# Designing a minibinder against a Tepidibacillus acetyltransferase

A leucine flanked by glutamates sits on a helix of the target, an acetyltransferase from Tepidibacillus, forming a hydrophobic spot on a largely acidic surface. A 78-residue minibinder is modelled against this site. All structures and binding effects here come from computation, and none is measured.

Target: MQKLIYKLVTNQQELKDAFSIREVVFIDEQQVPKELEMDEYDNTATHFIVYDDKRPVATARMREYHDPSTVKIERVAVLKDERGKGIGKKLMTFIEQEALKMGFKTLRLNAQRHAETFYKDLGYMTISEAFDEAGIEHVTMEKKS

Starting binder: MDQRLFRAIARFARENAGRLKVVRESRSVHYFSFELSNGNVLKVAIRGGKLYMRASDPDDAALEIAREIRRAHDRAMQ

Backbone model:
């Protein structure tokens, strides 16, 4: 039986695990330059991690964006061998619940173009034209509660 | 070739000093970090002749500057 735990990052090991997933997915797989992947928001954002038993398999982060009622969800990553199992959907559901508990009413994200349908199925709406970010085409998407 | 592209972007930054400030620059990894007038940060890297850019906030001003940098990069590629 797969024992998936969806949780907030609360210690250094969990943060290391989150960054290791980002390295595998964004730097190694998607070829994002390392200098562009890490940024100043990593020190203040709320980070999320998903464990299959002791193995980290997915991560994301969120941060206050522009005003106190809006949160930006970023760096959503699921390991390649764990995709297609509903982990991304359950992770997003967990993040949204935590954001609502914290008082956020608007959820924003920049989706890679290939993931746009995934977020639409979760209730997000596209609100921008496509733009390049770190060599990959993105759109801005929004969900209001 | 990456050195020529790096110099072209450095020239763009000098010519546009009223709109952006170089916060960090590395010739060895062909990287820039620019601060824009509104406090936004635009990071630029060159790898194998290809231009990679990410803004902390991809607002209209940041995207316009990114398009101008891409034009300077593309011109230097010719």
């Amino acid at each position: 039986m797969q024992k998936l735990i969806y949780k907030l990052v609360t210690n250094q090991q969990e943060l290391k695990d989150a960054f290791s997933i980002r390295e595998v997915v964004f730097i190694d797989e998607q070829q994002v330059p390392k200098e562009l992947e890490m940024d100043e928001y990593d020190n203040t954002a709320t980070h999320f991690i998903v464990y299959d038993d002791k193995r980290p398999v997915a991560t994301a982060r969120m941060r206050e964006y522009h005003d106190p009622s809006t949160v930006k969800i970023e760096r959503v990553a699921v390991l390649k061998d764990e995709r297609g199992k509903g982990i991304g959907k359950k992770l997003m559901t967990f993040i949204e619940q935590e954001a609502l508990k914290m008082g956020f009413k608007t959820l924003r994200l920049n989706a890679q173009r290939h993931a746009e349908t995934f977020y639409k199925d979760l209730g997000y709406m596209t609100i921008s034209e496509a733009f390049d970010e770190a060599g990959i085409e993105h759109v801005t998407m929004e969900k209001k509660s | 070739m990456d050195q020529r592209l790096f110099r072209a972007i450095a020239r763009f930054a000098r010519e546009n000093a009223g709109r952006l400030k170089v916060v960090r620059e590395s010739r060895s990894v062909h990287y820039f970090s620019f601060e824009l007038s509104n406090g936004n940060v635009l990071k630029v890297a060159i790898r194998g002749g290809k231009l990679y850019m990410r803004a902390s906030d991809p607002d209209d001003a940041a995207l316009e500057i990114a398009r101008e940098i891409r034009r300077a990069h593309d011109r230097a590629m010719q």

The binder's strands lie over that leucine, target L36, and nearby P33, while a binder loop and helix reach toward target Y41, Y65 and F131. Each step alters the running best, which is initially the starting binder.

## Step 1: K43I/L63M

Q: Binder K43, on strand 3, packs against target L36 and hydrogen-bonds to the backbone of M38. Binder L63, on helix 2, rests on target F131. Would ordering K43I/L63M give me a better binder than I have now?

A: No, the prediction is a far worse binder, and the starting design stays. The complex cannot be modelled with confidence, so the new contacts are unknown and neither change can be singled out.

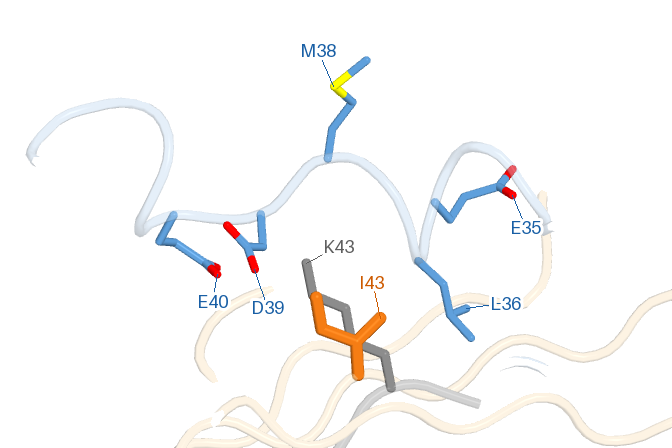
K43I beside target L36, M38 and E40, with the old side chain in gray, the new one in orange and target residues in blue. Here and below, any dashes link polar atoms that lie close in one sampled model; a bond that most other predictions lack is treated as absent in the text.

## Step 2: K43I

Q: With binder L63 left alone, does K43I, at the lysine touching target L36 and M38, strengthen or weaken the complex?

A: It is predicted to weaken it greatly and is dropped. I43 still meets target L36, but the bond to M38 goes, as does binder Y31's contact with L36. A short, branched, neutral side chain probably suits these acidic surroundings less than a long, positive one.

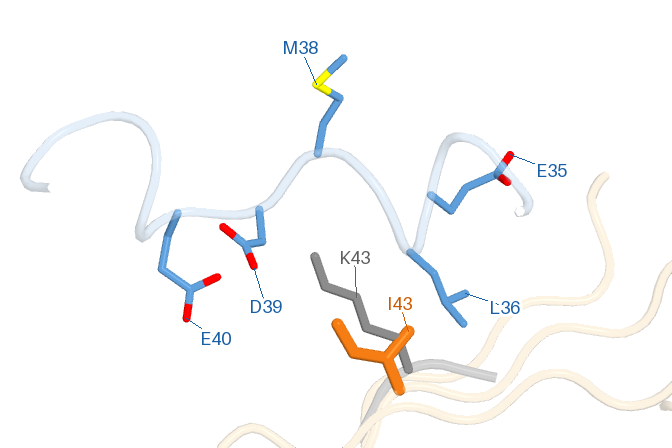
K43I with target E35, L36, M38, D39 and E40.

## Step 3: Y31K

Q: Binder Y31, on strand 2, lies against target E35 and L36. Is Y31K an upgrade or a downgrade for binding?

A: A predicted downgrade, so the tyrosine stays. K31 touches only target E35, with no salt bridge. Binder R54 also loses its packing on target L36, and binder K43 its bond to M38. The lysine may unsettle its neighbours around L36 without gaining anything from its charge.

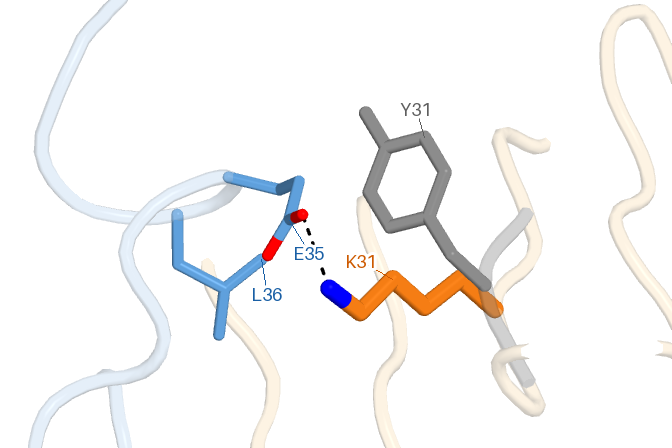
Y31K near target E35 and L36.

## Step 4: K43F

Q: Binder K43 offers a hydrocarbon stem to target L36 and an amine to the M38 backbone. What binding outcome is expected for K43F relative to the running best?

A: Binding is likely impaired, and the change is discarded. F43 packs on target L36 but cannot make the hydrogen bond. It fares less badly than isoleucine, yet both suggest that hydrophobic contact alone does not replace this lysine.

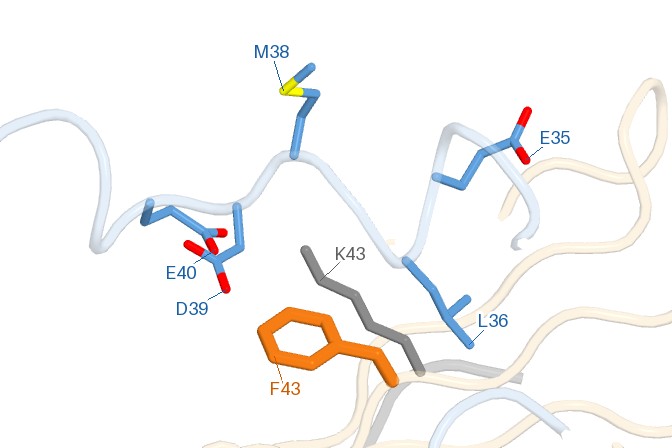
K43F alongside target L36, M38 and E40.

## Step 5: R54M/D57N

Q: Binder R54, on strand 4, packs on target L36 and E133, bonds to the L36 backbone and forms a salt bridge with E37, although the positive R75 is close. Binder loop residue D57 rests on target Y65 and hydrogen-bonds to Y65 and H66. Is R54M/D57N expected to enhance or reduce affinity?

A: It is expected to reduce it and is not kept. M54 preserves the packing but none of the polar contacts. N57 holds target Y65 but releases H66, and binder K43 loses its bond to M38. These losses plausibly outweigh any relief from repulsion by target R75, though each change's share is unknown.

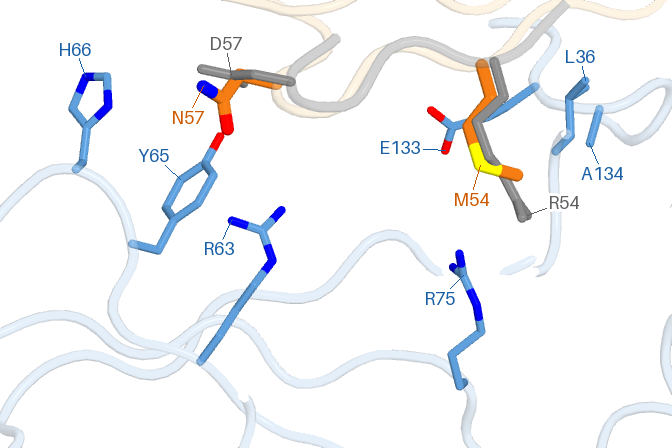
R54M/D57N among target L36, Y65, H66, R75 and E133.

## Step 6: S56L/R70V

Q: Binder S56, in a loop, touches target Y41, and its backbone bonds to target R63. Binder R70, on helix 2, forms a salt bridge with target D132. Would ordering S56L/R70V give me a better binder?

A: No, it is modelled as a worse one, and the starting design remains. L56 packs on target Y41 without the backbone bond, and V70 makes no lasting contact. Either lost polar interaction could be responsible.

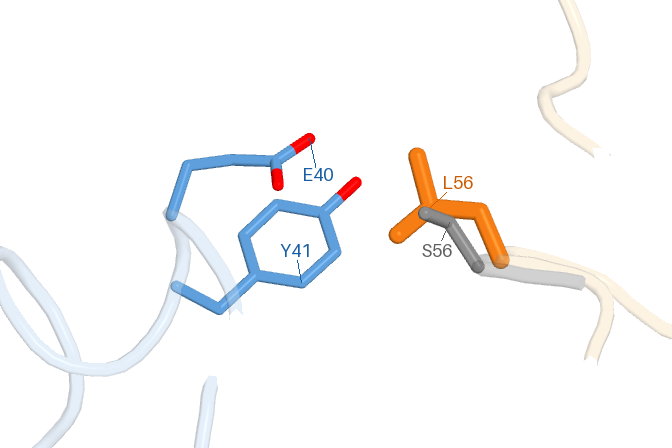
S56L next to target E40 and Y41.

## Step 7: S56D

Q: Does S56D alone, at the binder serine contacting target Y41 and R63, strengthen or weaken the complex?

A: It is predicted to strengthen it and becomes the running best. D56 both packs against and hydrogen-bonds to target Y41, and its backbone now bonds to target K72. A carboxylate is a good acceptor for a tyrosine hydroxyl, which may explain the gain. The gain comes even though binder K43 loses its bond to target M38, and binder R47 and D57 lose their packing on target P33 and Y65, respectively.

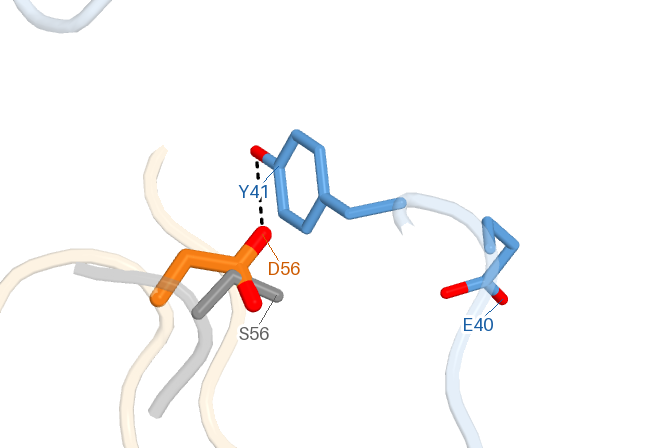
S56D with target E40 and Y41.

## Step 8: V29F/P58M

Q: In the binder's loops, V29 packs on target E35 and P58 on target F131. Is V29F/P58M an upgrade or a downgrade for binding?

A: A computed upgrade, and both changes join S56D in the running best. F29 only grazes target E35, while M58 covers F131 and E133. Binder R47 and D57 regain their lost packing. Methionine's reach across the aromatic ring is a plausible cause, but this step cannot divide the credit.

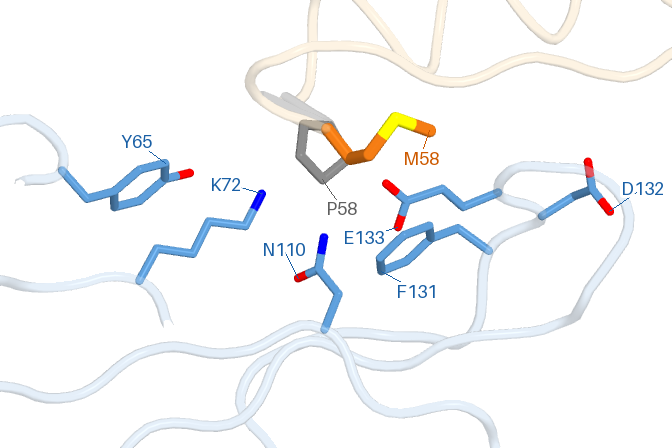
P58M near target N110, F131 and E133.

## Step 9: M53F/L63V

Q: Binder M53, on strand 4, makes a backbone-to-backbone hydrogen bond with target A134, and binder L63 touches target F131. What is the expected outcome of M53F/L63V relative to the running best?

A: Binding is likely impaired, so neither change is carried forward. F53 and V63 keep those contacts. Elsewhere, binder Y31 and K43 come off target L36 while binder A45 gains it. The strands may be sitting differently, but the local contacts do not explain the result.

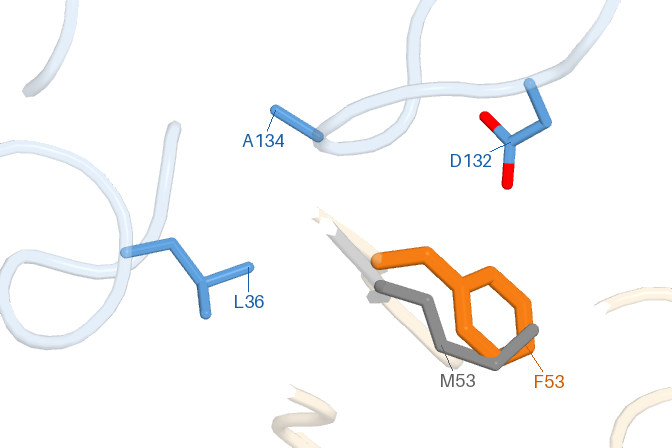
M53F with target L36, D132 and A134.

## Step 10: M58S

Q: Binder M58 spans target F131 and E133. Is M58S expected to enhance or reduce affinity?

A: The expected affinity falls, and methionine stays. S58 still touches target F131 and adds a hydrogen bond to N110, but no longer reaches E133. Binder R54 loses a salt bridge it had formed with E133, and binder D56 lies near the like-charged target E40. Broad packing seems worth more here than the new hydrogen bond.

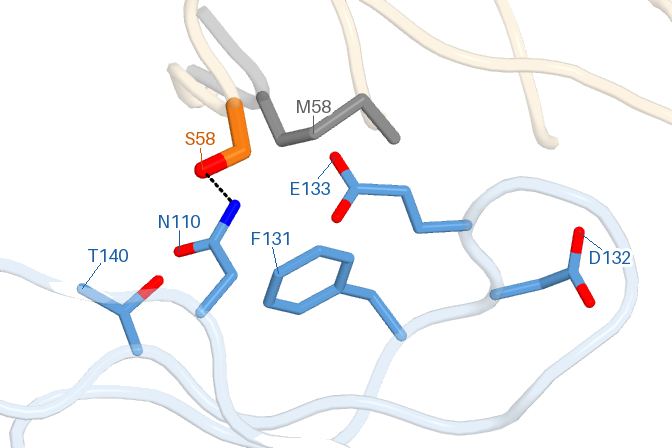
M58S beside target N110, F131 and E133.

## Step 11: A55R

Q: Binder A55, on strand 4, just brushes target E133. Would ordering A55R give me a better binder?

A: No, a much worse one is predicted, and it is set aside. No reliable bound arrangement emerges, leaving the cause uncertain. Although arginine could pair with a glutamate, there may be no room for it here.

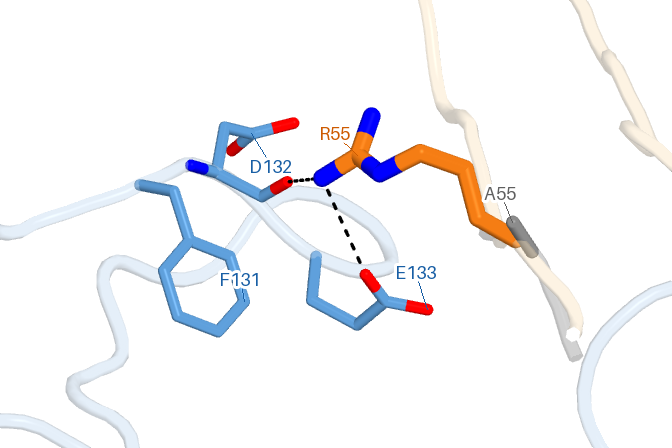
A55R near target F131, D132 and E133.

## Step 12: R47W/K50Q

Q: Binder R47, on strand 3, packs on target P33, and binder K50, on strand 4, skims target G135. Does R47W/K50Q strengthen or weaken the complex?

A: The prediction is a much weaker complex, so the running best stands. W47 makes only glancing contact with target Q31 and P33, and Q50 has no steady partner, although binder Y52 gains target A134. Poorer packing on P33 or less positive charge facing an acidic target could each contribute.

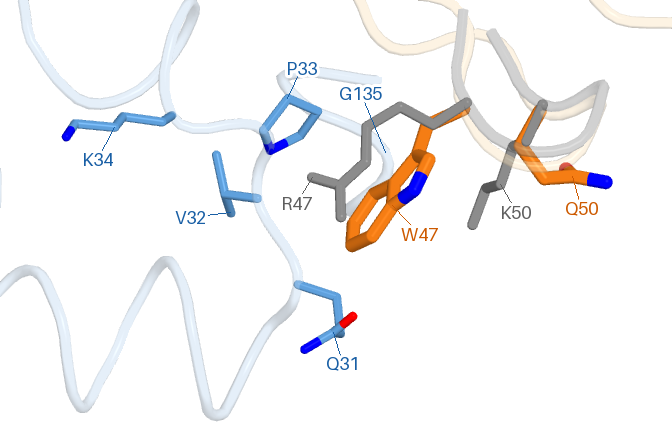
R47W/K50Q with target Q31, P33 and G135.

## Step 13: K43E/L63F

Q: In the running best, binder K43 rests on target L36 and binder L63 on target F131. Is K43E/L63F an upgrade or a downgrade for binding?

A: A large predicted downgrade, and it is dropped. The binder's placement is too uncertain to read contacts from. Glutamate may be repelled by the target's nearby acids, consistent with the other losses at position 43, but crowding by F63 is also possible.

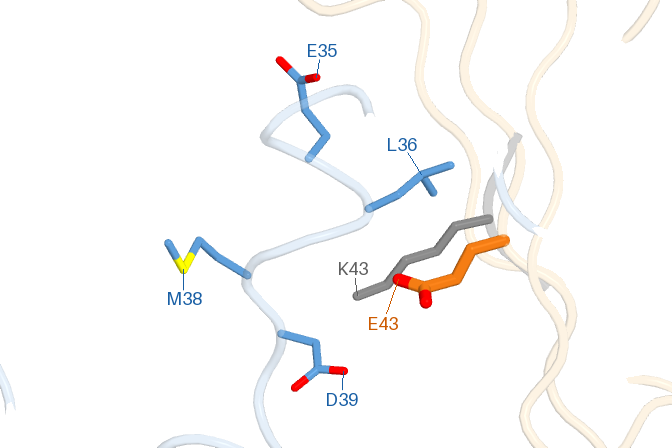
K43E near target E35, L36, M38 and D39.

## Step 14: Y31V/A45V

Q: Binder Y31 contacts target E35 and L36, and binder A45, on strand 3, contacts target P33. What is the expected outcome of Y31V/A45V relative to the running best?

A: Binding is likely improved, and this becomes the running best. V31 scarcely meets target E35, whereas V45 packs on both P33 and L36. Binder Y52 also gains target A134. V45 may take over the tyrosine's role at L36, though the changes are not separated here.

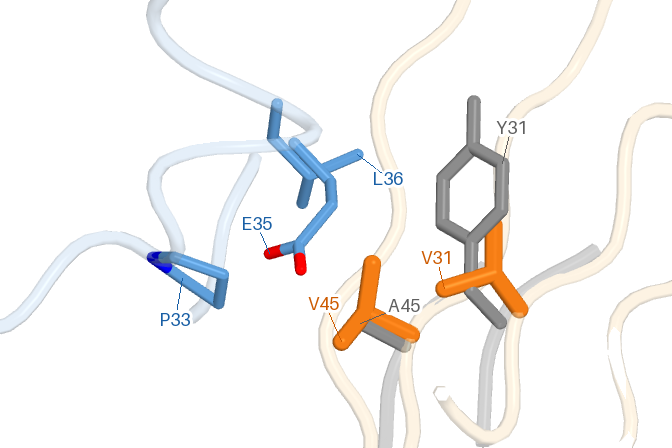
Y31V/A45V beside target P33, E35 and L36.

## Step 15: V45A

Q: Binder V45 bridges target P33 and L36. With V31 retained, is V45A expected to enhance or reduce affinity?

A: A reduction is expected, so valine stays. A45 reaches only target P33, and binder Y52 loses A134. This isolates a benefit of V45 alongside V31, probably because its extra methyl groups fill the space between the target's proline and leucine.

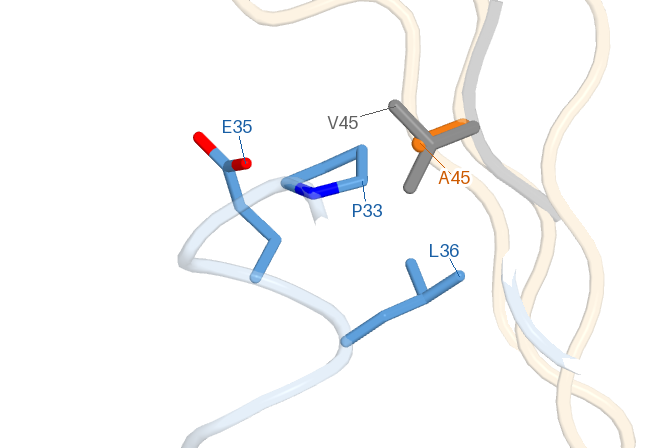
V45A with target P33, E35 and L36.

## Step 16: V31A/R54Y

Q: Binder V31 lightly touches target E35. Binder R54 packs on target L36 and E133, bonds to the L36 backbone and forms salt bridges with E37 and E133. Would ordering V31A/R54Y give me a better binder?

A: No, the computed result is far worse, and it is not kept. A31 has no steady contact. Y54 retains the packing and bonds to target D39, but loses the salt bridges and backbone bond. Binder R47 trades a bond to the target Q31 backbone for a salt bridge with E35. As in step 5, losing the arginine is a plausible cause, but it is not isolated.

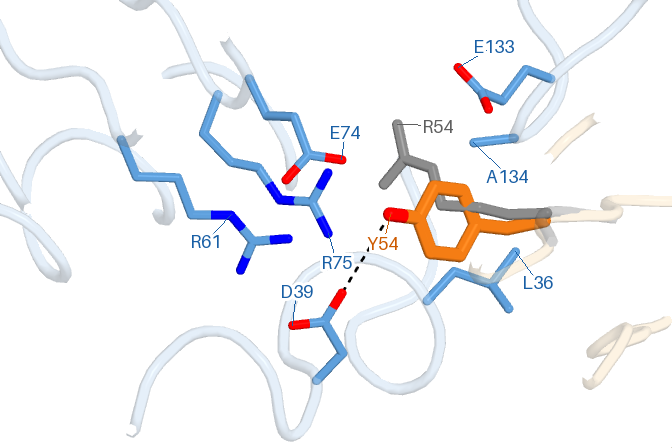
R54Y among target L36, D39, R75 and E133.

## Step 17: Y52I

Q: Binder Y52, on strand 4, lies across target P33, A134 and G135. Does Y52I strengthen or weaken the complex?

A: It is predicted to weaken it, and tyrosine stays. I52 keeps target P33 and A134 and gains L36, but loses G135. Binder R47 loses its bond to target Q31, while the binder D56 backbone picks up target K72. A flat ring probably spans these target loops better than a branched side chain.

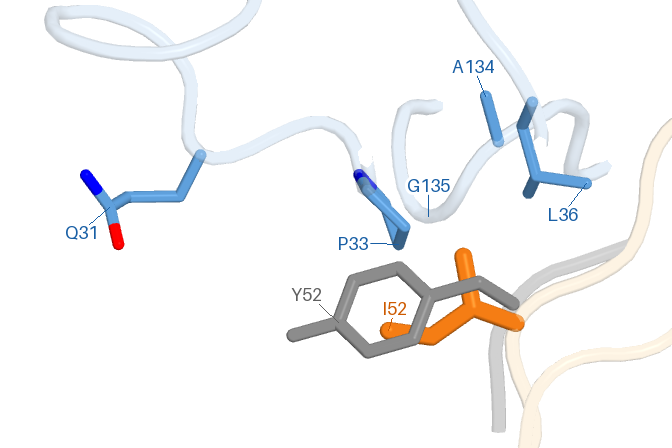
Y52I with target P33, L36, A134 and G135.

## The resulting design

The overall best comes from step 14 and carries V29F/Y31V/A45V/S56D/P58M. It is predicted to bind far better than the starting design, and its interface is modelled with confidence.

Final binder: MDQRLFRAIARFARENAGRLKVVRESRSFHVFSFELSNGNVLKVVIRGGKLYMRADDMDDAALEIAREIRRAHDRAMQ

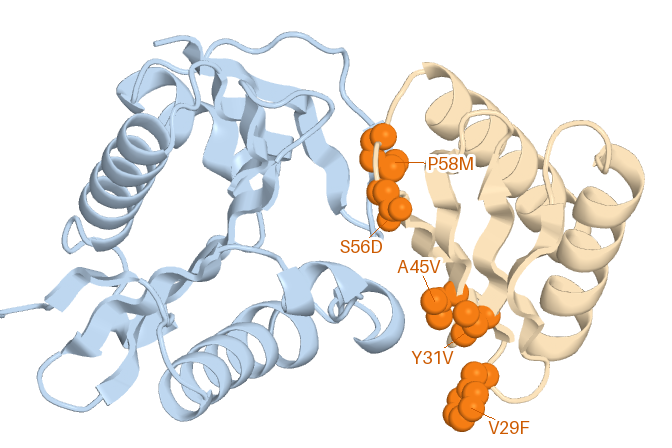
The whole final complex, with the target in pale blue, the binder in pale orange and side chains that differ from the start as orange spheres.

## What this target wants

The predictions favor hydrophobic cover for target P33 and L36, with valine at binder position 45 and tyrosine at 52, whose ring extends to target A134 and G135. Around target F131, they favor methionine at binder position 58, with L63 retained.

Long, positive side chains appear to suit the acidic surroundings. In the final model, binder K43 packs on target L36 and pairs with E40, binder R54 pairs with target E37 and E133, and binder R70 pairs with target D132. Binder R47 holds target P33 and the Q31 backbone. Of these, only K43 is tested alone.

Hydrogen bonds complete the modelled interface. Aspartate is favored at binder position 56, facing target Y41, despite nearby E40. Binder D57 engages target Y65 and H66, and the binder M53 backbone meets target A134.

The predictions argue against hydrophobic replacements for binder K43, lysine at 31, arginine at 55, isoleucine at 52, and shrinking V45 to alanine or M58 to serine. Combined changes that remove binder R47, R54 or R70 also fare worse, so the predictions favor keeping them.